# Editing an antibody Fv against Comamonas thioredoxin

The target is thioredoxin from Comamonas: MNSDQAPVGVVCLCAAWCGVCRQYAPEFEALKARFPQVRFDWVDVEDEEEVVGDVDVETFPTLLIGQGSKALFLGPLLPQIKVLERLLTSLLAGESGGTAVSEEADALWQRVCKKWQ

The starting Fv, with VH and VL each numbered sequentially, is: VH: DVQLQESGPSLVKPSQTLSLTCSVTGDLIQYYIWSWIRKFPGNRLEYMGYVDMLGDTSYNPSLKSRISITRDTSKNQYYLDLNSVTTEDTATYYCANIFRGYWGQGTLVTVSA VL: DIVLTQSPATLSVTPGNSVSLSCRASQSVKNYLHWYQQKSHESPRLLIKYASRRQSGIPSRFRGRGRGTRFRLSINSVETEDFGMYFCQQKHRGQFTFGGGTKLEIK

A model of the two together, with the target as the first chain:
Amino acid sequence: MNSDQAPVGVVCLCAAWCGVCRQYAPEFEALKARFPQVRFDWVDVEDEEEVVGDVDVETFPTLLIGQGSKALFLGPLLPQIKVLERLLTSLLAGESGGTAVSEEADALWQRVCKKWQ
Amino acid sequence: DVQLQESGPSLVKPSQTLSLTCSVTGDLIQYYIWSWIRKFPGNRLEYMGYVDMLGDTSYNPSLKSRISITRDTSKNQYYLDLNSVTTEDTATYYCANIFRGYWGQGTLVTVSA
Amino acid sequence: DIVLTQSPATLSVTPGNSVSLSCRASQSVKNYLHWYQQKSHESPRLLIKYASRRQSGIPSRFRGRGRGTRFRLSINSVETEDFGMYFCQQKHRGQFTFGGGTKLEIK
């Protein structure tokens, strides 16, 4: 981490049984290589119940993006990786993700950060 | 404000194909998994299958040789085709997003000579 | 295949009394067990997600419990609008199945 800001993190919430998730995973990994300053994590909602908690993941992929103690985005994206790339680039530039950030999203982000410790 | 509405014939002859349409308003279908479920006389529910966010499908194995689920994102609709029907396919058919708990009103399809 | 077995098949109750409905899975579904109500001539209505999460607009007299293979839906102080069919449904590992249902009827 350089400067006085925590690194941005991106979490993909998915399920191994979902074919969309299996197709998305290699593109997500490839995107990770293009953003070495960003932490990427993949959370299977059926395998990591303690991280997901009471968050209702109704579709896939669902993305969580955060920085420091705050969530910046939680919501579904269309399964084309360019959609995530554009959102991530916008958030890194300091723009809003267009989604209201809830206490639920902040709590989920904090559980993810705890997992990373 | 999400609504699902089934449409199609209420009577189908044995050996024909049962074809239904689900029209969705209030959501874009490309974001979610969309299902077909049917209820037999006697109140038993059967999950039939779904179409996913890329248009790929997963079917109940008991129906796999006869079922096809497709979608048209430009019309915000998805479809059920059930081939080679018999009187045992008489049921009320529902379209649904079972992750969000949204269901159509259901349409009774009777298979009779 | 994951089979859901609901019991009893029919439950007769006087309004004001409390009931408990059972759903048993043939193998673990973790907490991916959901409860629906279906009244005559209506579509199924989602009551409970993830074994215990009551949905918006569902009265607090409905409570879900369980994990793994054994689940219950409780209805405290049954009201006349509660009569109808109750189904459990599971979504674990993308294999979606319904239980056979419990009919709740007036005694």
């Amino acid at each position: 981490m350089n400067s006085d800001q925590a690194p941005v993190g991106v979490v993909c919430l998915c399920a191994a049984w979902c074919g969309v998730c299996r197709q998305y995973a290699p593109e997500f990994e490839a995107l990770k290589a293009r953003f070495p300053q960003v932490r990427f994590d993949w959370v299977d909602v059926e395998d990591e119940e303690e991280v997901v908690g009471d968050v209702d993941v109704e579709t896939f992929p669902t993305l969580l993006i955060g920085q420091g103690s705050k969530a910046l985005f939680l919501g579904p994206l269309l399964p084309q990786i360019k959609v995530l790339e554009r959102l991530l680039t916008s958030l890194l530039a300091g723009e809003s993700g267009g989604t209201a950030v809830s206490e639920e999203a902040d709590a989920l982000w904090q559980r993810v950060c705890k997992k990373w410790q | 404000d999400v609504q699902l509405q089934e449409s199609g014939p209420s009577l189908v002859k044995p050996s024909q194909t049962l074809s239904l349409t689900c029209s969705v308003t209030g959501d874009l279908i490309q974001y979610y998994i969309w299902s077909w479920i049917r209820k037999f006389p006697g109140n038993r529910l059967e999950y039939m299958g779904y179409v996913d966010m890329l248009g790929d499908t997963s079917y109940n194995p008991s129906l796999k040789s006869r079922i096809s689920i497709t979608r048209d994102t430009s019309k915000n609709q998805y479809y059920l085709d059930l081939n080679s029907v018999t009187t045992e396919d008489t049921a009320t058919y529902y379209c649904a997003n079972i992750f969000r708990g949204y269901w159509g009103q259901g349409t009774l399809v009777t298979v009779s000579a | 295949d994951i089979v859901l077995t609901q019991s009893p098949a029919t439950l007769s109750v006087t309004p004001g009394n409390s009931v408990s409905l059972s759903c048993r899975a043939s193998q673990s579904v973790k907490n991916y067990l959901h409860w629906y109500q279906q009244k005559s001539h209506e579509s199924p209505r989602l009551l409970i997600k993830y074994a215990s999460r009551r949905q918006s607009g569902i009265p607090s007299r409905f409570r879900g419990r369980g994990r793994g293979t054994r689940f219950r839906l409780s209805i405290n102080s049954v009201e006349t609008e509660d009569f109808g069919m109750y189904f459990c449904q599971q979504k674990h590992r993308g294999q979606f199945t319904f239980g056979g249902g419990t009919k709740l009827e007036i005694k």

All structures and binding effects here are computed rather than measured, and they may be mistaken.

## Trial 1: VL G94R

The edit G94R, in CDR-L3, is predicted to be severely damaging. VL Gly94 lies at the fringe of target Trp17 and Glu46, and with arginine in its place the complex cannot be modelled reliably. The loop may lack room for a long side chain, or need a backbone shape that glycine adopts easily. The starting design remains the reference, the best design so far.

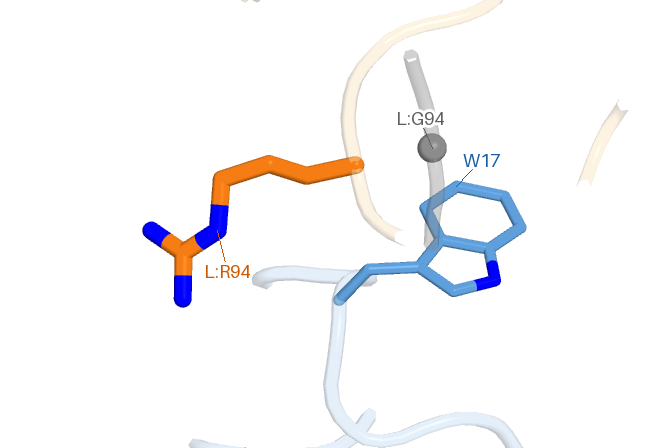
VL G94R near target Trp17, with the old side chain gray, the new one orange and target residues blue. In every panel, a dashed line is a polar contact in that particular model; the text counts only contacts that most of the models share.

## Trial 2: VL Y32V

With Y32V in CDR-L1, the modelled interface deteriorates sharply. VL Tyr32 hydrogen-bonds to the backbone of target Val45 and rests against Glu46. Valine keeps the Glu46 contact, but its short, nonpolar side chain cannot make the bond. VL Tyr50 also loses target Asp56, and VH Leu54 loses target Gln23, while VL Lys30 gains a salt bridge to target Asp47. The tyrosine may therefore help position the wider interface, and it stays.

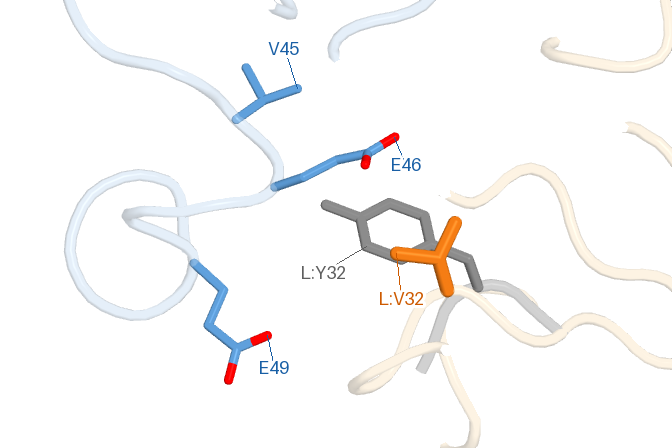
VL Y32V with target Val45, Glu46 and Wait-free Glu49.

## Trial 3: VL K91R

The variant carrying K91R in CDR-L3 outperforms the reference in silico. Lysine and arginine are both positive, and each has only marginal contact with target Glu46, so the contacts do not explain the gain. The edit is carried forward into the new reference.

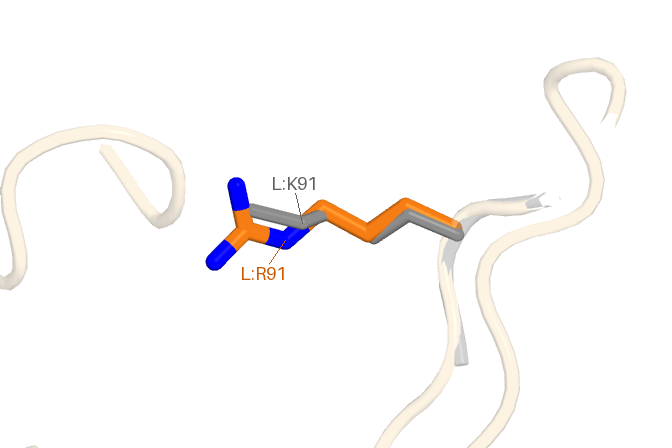
VL K91R, with no target residue close enough to be drawn.

## Trial 4: VL Y32K and VL R93S

Together, Y32K in CDR-L1 and R93S in CDR-L3 are predicted to destabilize the complex greatly. VL Lys32 forms salt bridges with target Glu46 and Glu49, and bonds to the backbone of Glu46 instead of Val45. At VL position 93, the backbone hydrogen bond to target Glu46 disappears, and serine merely brushes target Trp17. VL Lys49, Tyr50 and His92 also lose polar links to target Glu58, Asp56 and Glu46, respectively.

New charge pairs evidently do not guarantee a better model. The two edits cannot be judged separately, and neither is kept.

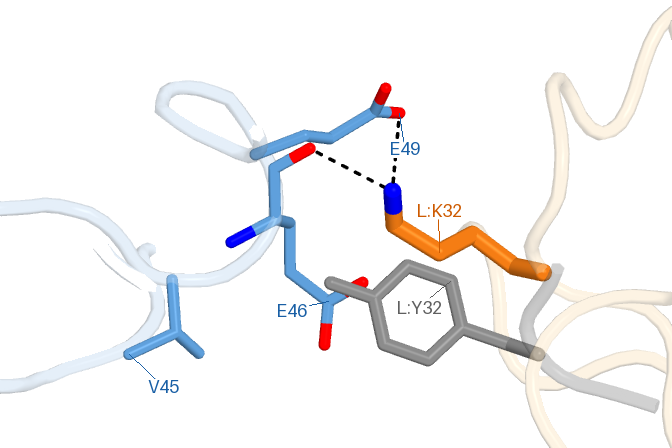
VL Y32K with target Val45, Glu46 and Glu49.

## Trial 5: VH D56L

D56L, in CDR-H2, is predicted to be tolerated, with no clear change. VH Asp56 hydrogen-bonds to target Gln23, whereas leucine lies against Gln23 and Gly19. VH Asp52 also gains a bond to the backbone of target Val20. These new contacts may offset the lost bond. The reference keeps aspartate.

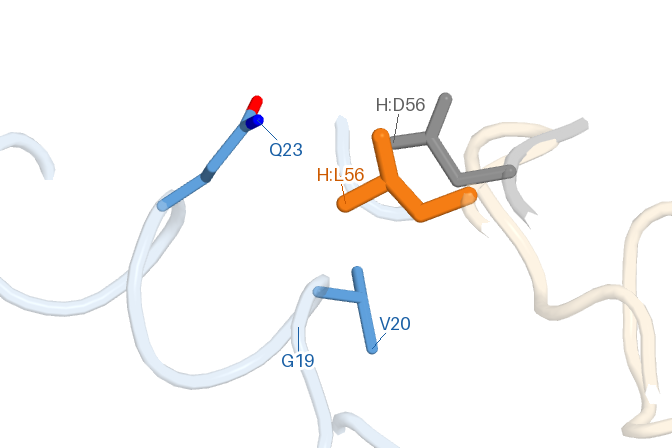
VH D56L with target Gly19, Val20 and Gln23.

## Trial 6: VH D56T

At the same position, D56T underperforms in silico. Threonine preserves the hydrogen bond to target Gln23, and VH Asp52 again bonds to the target Val20 backbone, so the contacts leave the decline unexplained. Since leucine is tolerated without the Gln23 bond, that bond seems not to decide the outcome here. Aspartate stays.

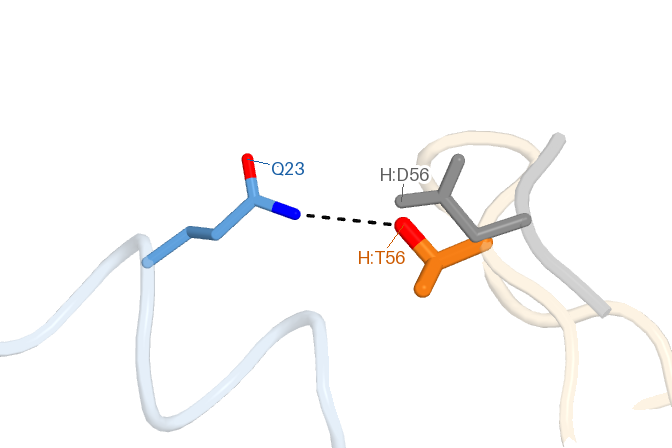
VH D56T with target Gln23.

## Trial 7: VH Q30A

The edit Q30A, in CDR-H1, leaves the modelled interface about as good as before. VH Gln30 leans on target Leu78, which the shorter alanine scarcely reaches. This contact probably contributes little, and the reference is unchanged.

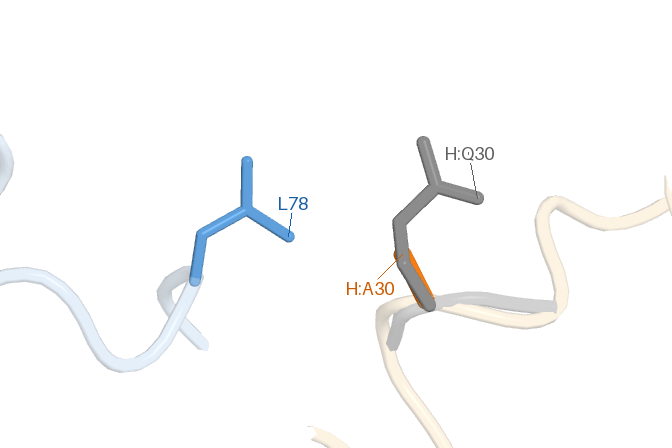
VH Q30A with target Leu78.

## Trial 8: VH L54F and VL G94E

Combining L54F in CDR-H2 with G94E in CDR-L3 is predicted to be highly damaging. In the reference, VH Leu54 nestles against target Val20, Gln23 and Pro79, and VL Gly94 skims target Trp17. The variant has no dependable placement on the target. Phenylalanine might crowd its site, but the similar result with G94R suggests that losing glycine could be enough by itself. Both edits are dropped.

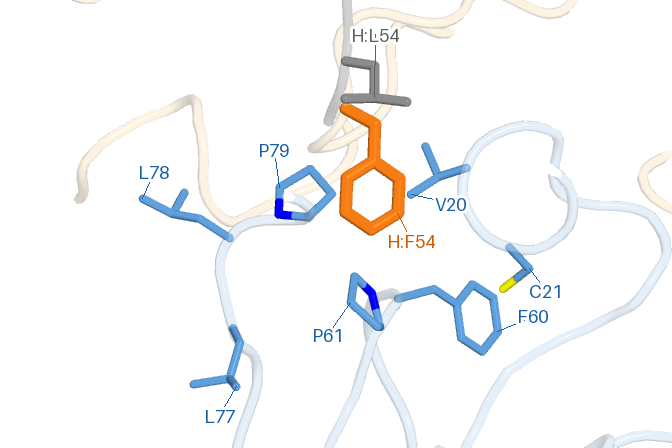
VH L54F, laid onto the earlier design's pose, with target Val20, Cys21, Phe60, Pro61, Leu77, Leu78 and Pro79.

## Trial 9: VL R53H

When R53H is introduced into CDR-L2, the modelled interface deteriorates. VL Arg53 contacts target Asp54 and hydrogen-bonds to its backbone. Histidine keeps the contact without the bond, although VL Tyr32 gains a bond to the target Glu46 backbone. Shorter and mostly uncharged, histidine probably suits this acidic loop less well. Arginine is retained.

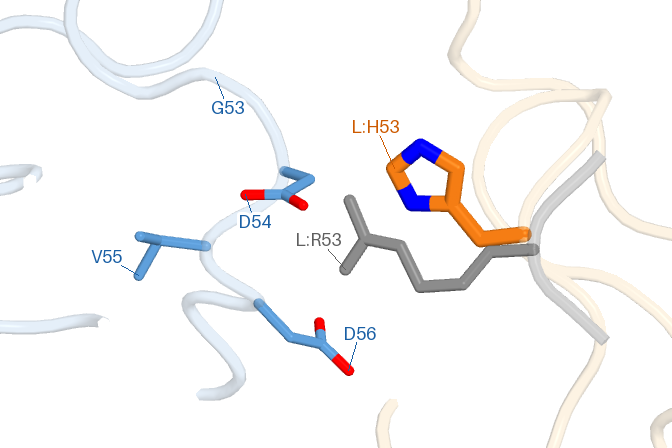
VL R53H with target Gly53, Asp54, Val55 and Asp56.

## Trial 10: VL N31D and VL F96I

The pair N31D in CDR-L1 and F96I in CDR-L3 is predicted to destabilize the complex. VL Asn31 just reaches target Glu49 and VL Phe96 lies against target Trp17, but neither replacement maintains contact. VL Tyr32 trades its bond to the target Val45 backbone for one to Glu49, and VL His92 loses its bond to target Glu46. Repulsion from the added negative charge, loss of the aromatic ring, or both could be responsible. Neither edit is kept.

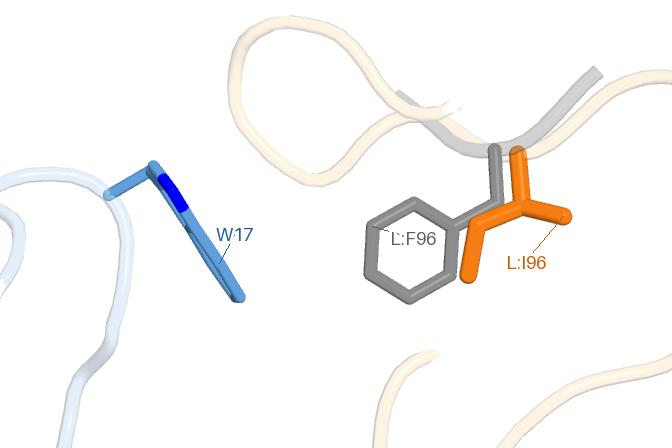
VL F96I with target Trp17.

## Trial 11: VH Y50L

The variant with Y50L in CDR-H2 underperforms by a wide margin in silico. Leucine actually meets target Trp17 more fully than VH Tyr50 does, but its neighbours rearrange. VH Ile33 exchanges target Trp17 for Phe60, and VH Asp52 gains contacts with target Cys18 and the Val20 backbone. VH Gln30 and Tyr31 lose target Leu78 and Pro76, respectively. The tyrosine may matter mainly as support for the surrounding loops, and it remains.

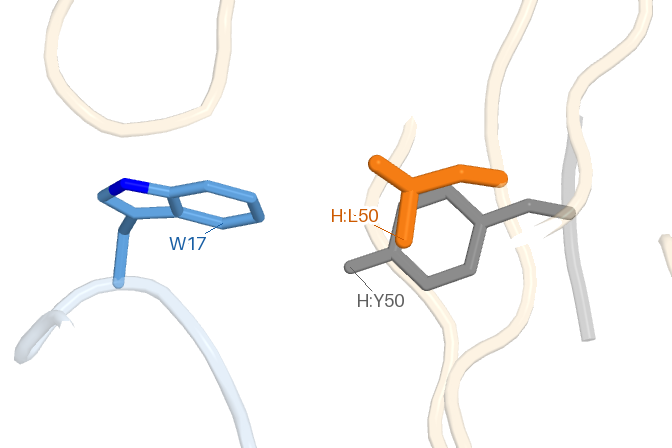
VH Y50L with target Trp17.

## Trial 12: VH I33F

I33F, in CDR-H1, is predicted to be advantageous. VH Ile33 contacts target Trp17, while phenylalanine extends to Cys18 and Phe60 as well. Its broad ring plausibly fills this hydrophobic patch better. The gain comes even though VL Phe96 loses target Trp17 and VL His92 loses its bond to target Glu46. Phe33 joins VL Arg91 in the reference.

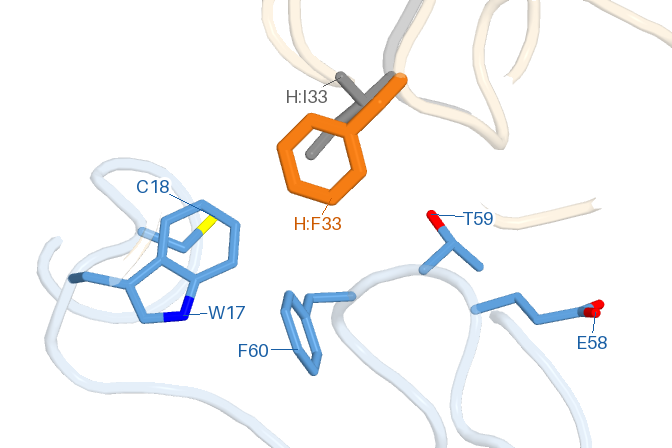
VH I33F with target Trp17, Cys18, Glu58, Thr59 and Phe60.

## Trial 13: VH F99L

With F99L in CDR-H3, the modelled interface deteriorates markedly. VH Phe99 spans target Trp17 and Glu58, whereas leucine retains only Glu58. Both side chains are hydrophobic, so the size and flat face of the ring are probably what suit the tryptophan. Phenylalanine stays.

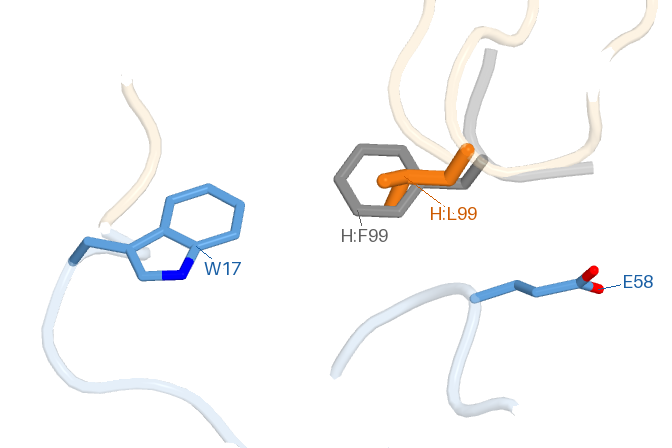
VH F99L with target Trp17 and Glu58.

## Trial 14: VH L54T

The edit L54T, in CDR-H2, is predicted to destabilize the complex substantially. Threonine still meets target Val20 and Pro79 but lacks leucine's contact with Gln23. VH Asp52 loses target Val20, while VL His92 regains its bond to target Glu46. A smaller, more polar side chain probably covers this largely nonpolar surface poorly. The reference keeps leucine.

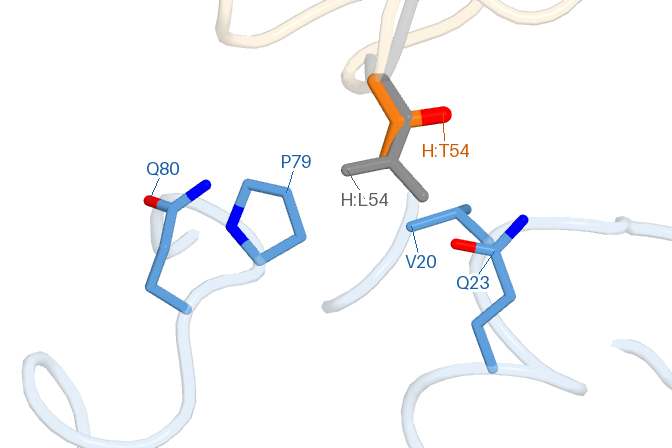
VH L54T with target Val20, Gln23, Pro79 and Gln80.

## Trial 15: VH M53P and VL H92F

With M53P in CDR-H2 and H92F in CDR-L3, the modelled interface improves. VH Met53 contacts target Val20, Phe60 and Pro79, and proline keeps only Pro79. VL Phe92 settles against target Glu46, which histidine only grazes. In addition, VH Asp52 bonds to the target Val20 backbone, VH Asp56 reaches target Gly19, and VL Arg93 forms a salt bridge with target Glu46.

Proline may stiffen its loop, and phenylalanine may offer a better packing surface, but neither edit is tested alone. Both are carried forward.

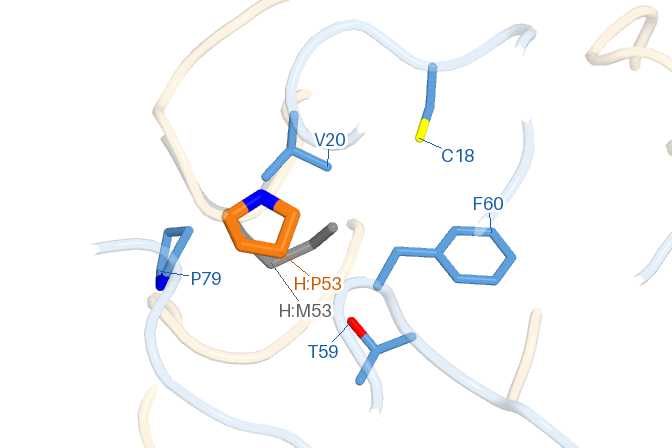
VH M53P with target Cys18, Val20, Thr59, Phe60 and Pro79.

## The final design

The best design overall combines VH I33F and M53P with VL K91R and H92F. It far outperforms the starting Fv in silico, and its interface is predicted with confidence.

Its sequences are: VH: DVQLQESGPSLVKPSQTLSLTCSVTGDLIQYYFWSWIRKFPGNRLEYMGYVDPLGDTSYNPSLKSRISITRDTSKNQYYLDLNSVTTEDTATYYCANIFRGYWGQGTLVTVSA VL: DIVLTQSPATLSVTPGNSVSLSCRASQSVKNYLHWYQQKSHESPRLLIKYASRRQSGIPSRFRGRGRGTRFRLSINSVETEDFGMYFCQQRFRGQFTFGGGTKLEIK

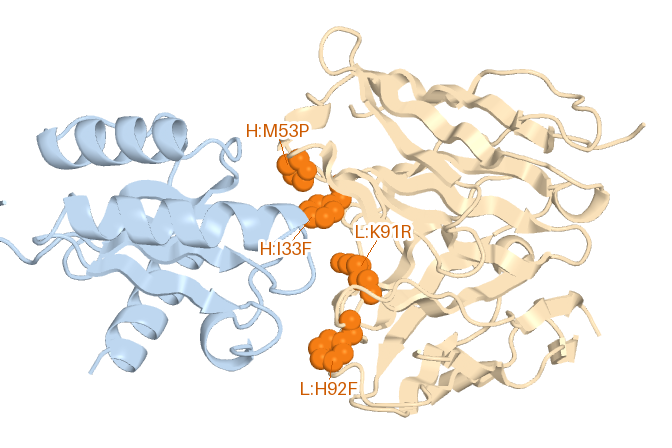
The final complex, with the target pale blue, the binder pale orange and the side chains that differ from the start as orange spheres.

## What this target wants from a binder

The predictions favor aromatic side chains around target Trp17: phenylalanine at VH 33 and 99, and tyrosine at VH 50. VL Phe96 also contacts this tryptophan in the final model. Against target Val20, Gln23 and Pro79, they favor leucine at VH 54.

Along the target's acidic stretch from Glu46 to Glu58, the preferred model combines positive charge with hydrogen bonds to the backbone. VL Tyr32 bonds to the target Val45 backbone, and VL Arg53 to that of Asp54. VL Lys30, Lys49, Arg67 and Arg93, with VH Arg100, supply further salt bridges, though none is tested alone. Arginine is favored at VL 91 for reasons the contacts do not reveal, and VH Pro53 and VL Phe92 are supported only as a pair.

There is some latitude for alanine at VH 30 and for leucine, though not threonine, at VH 56. The predictions argue against replacing VL Gly94 with a large charged residue, shortening VH Leu54 or VL Arg53, and giving up the rings at VH 50, VH 99 or VL 32, even where the replacement makes new contacts.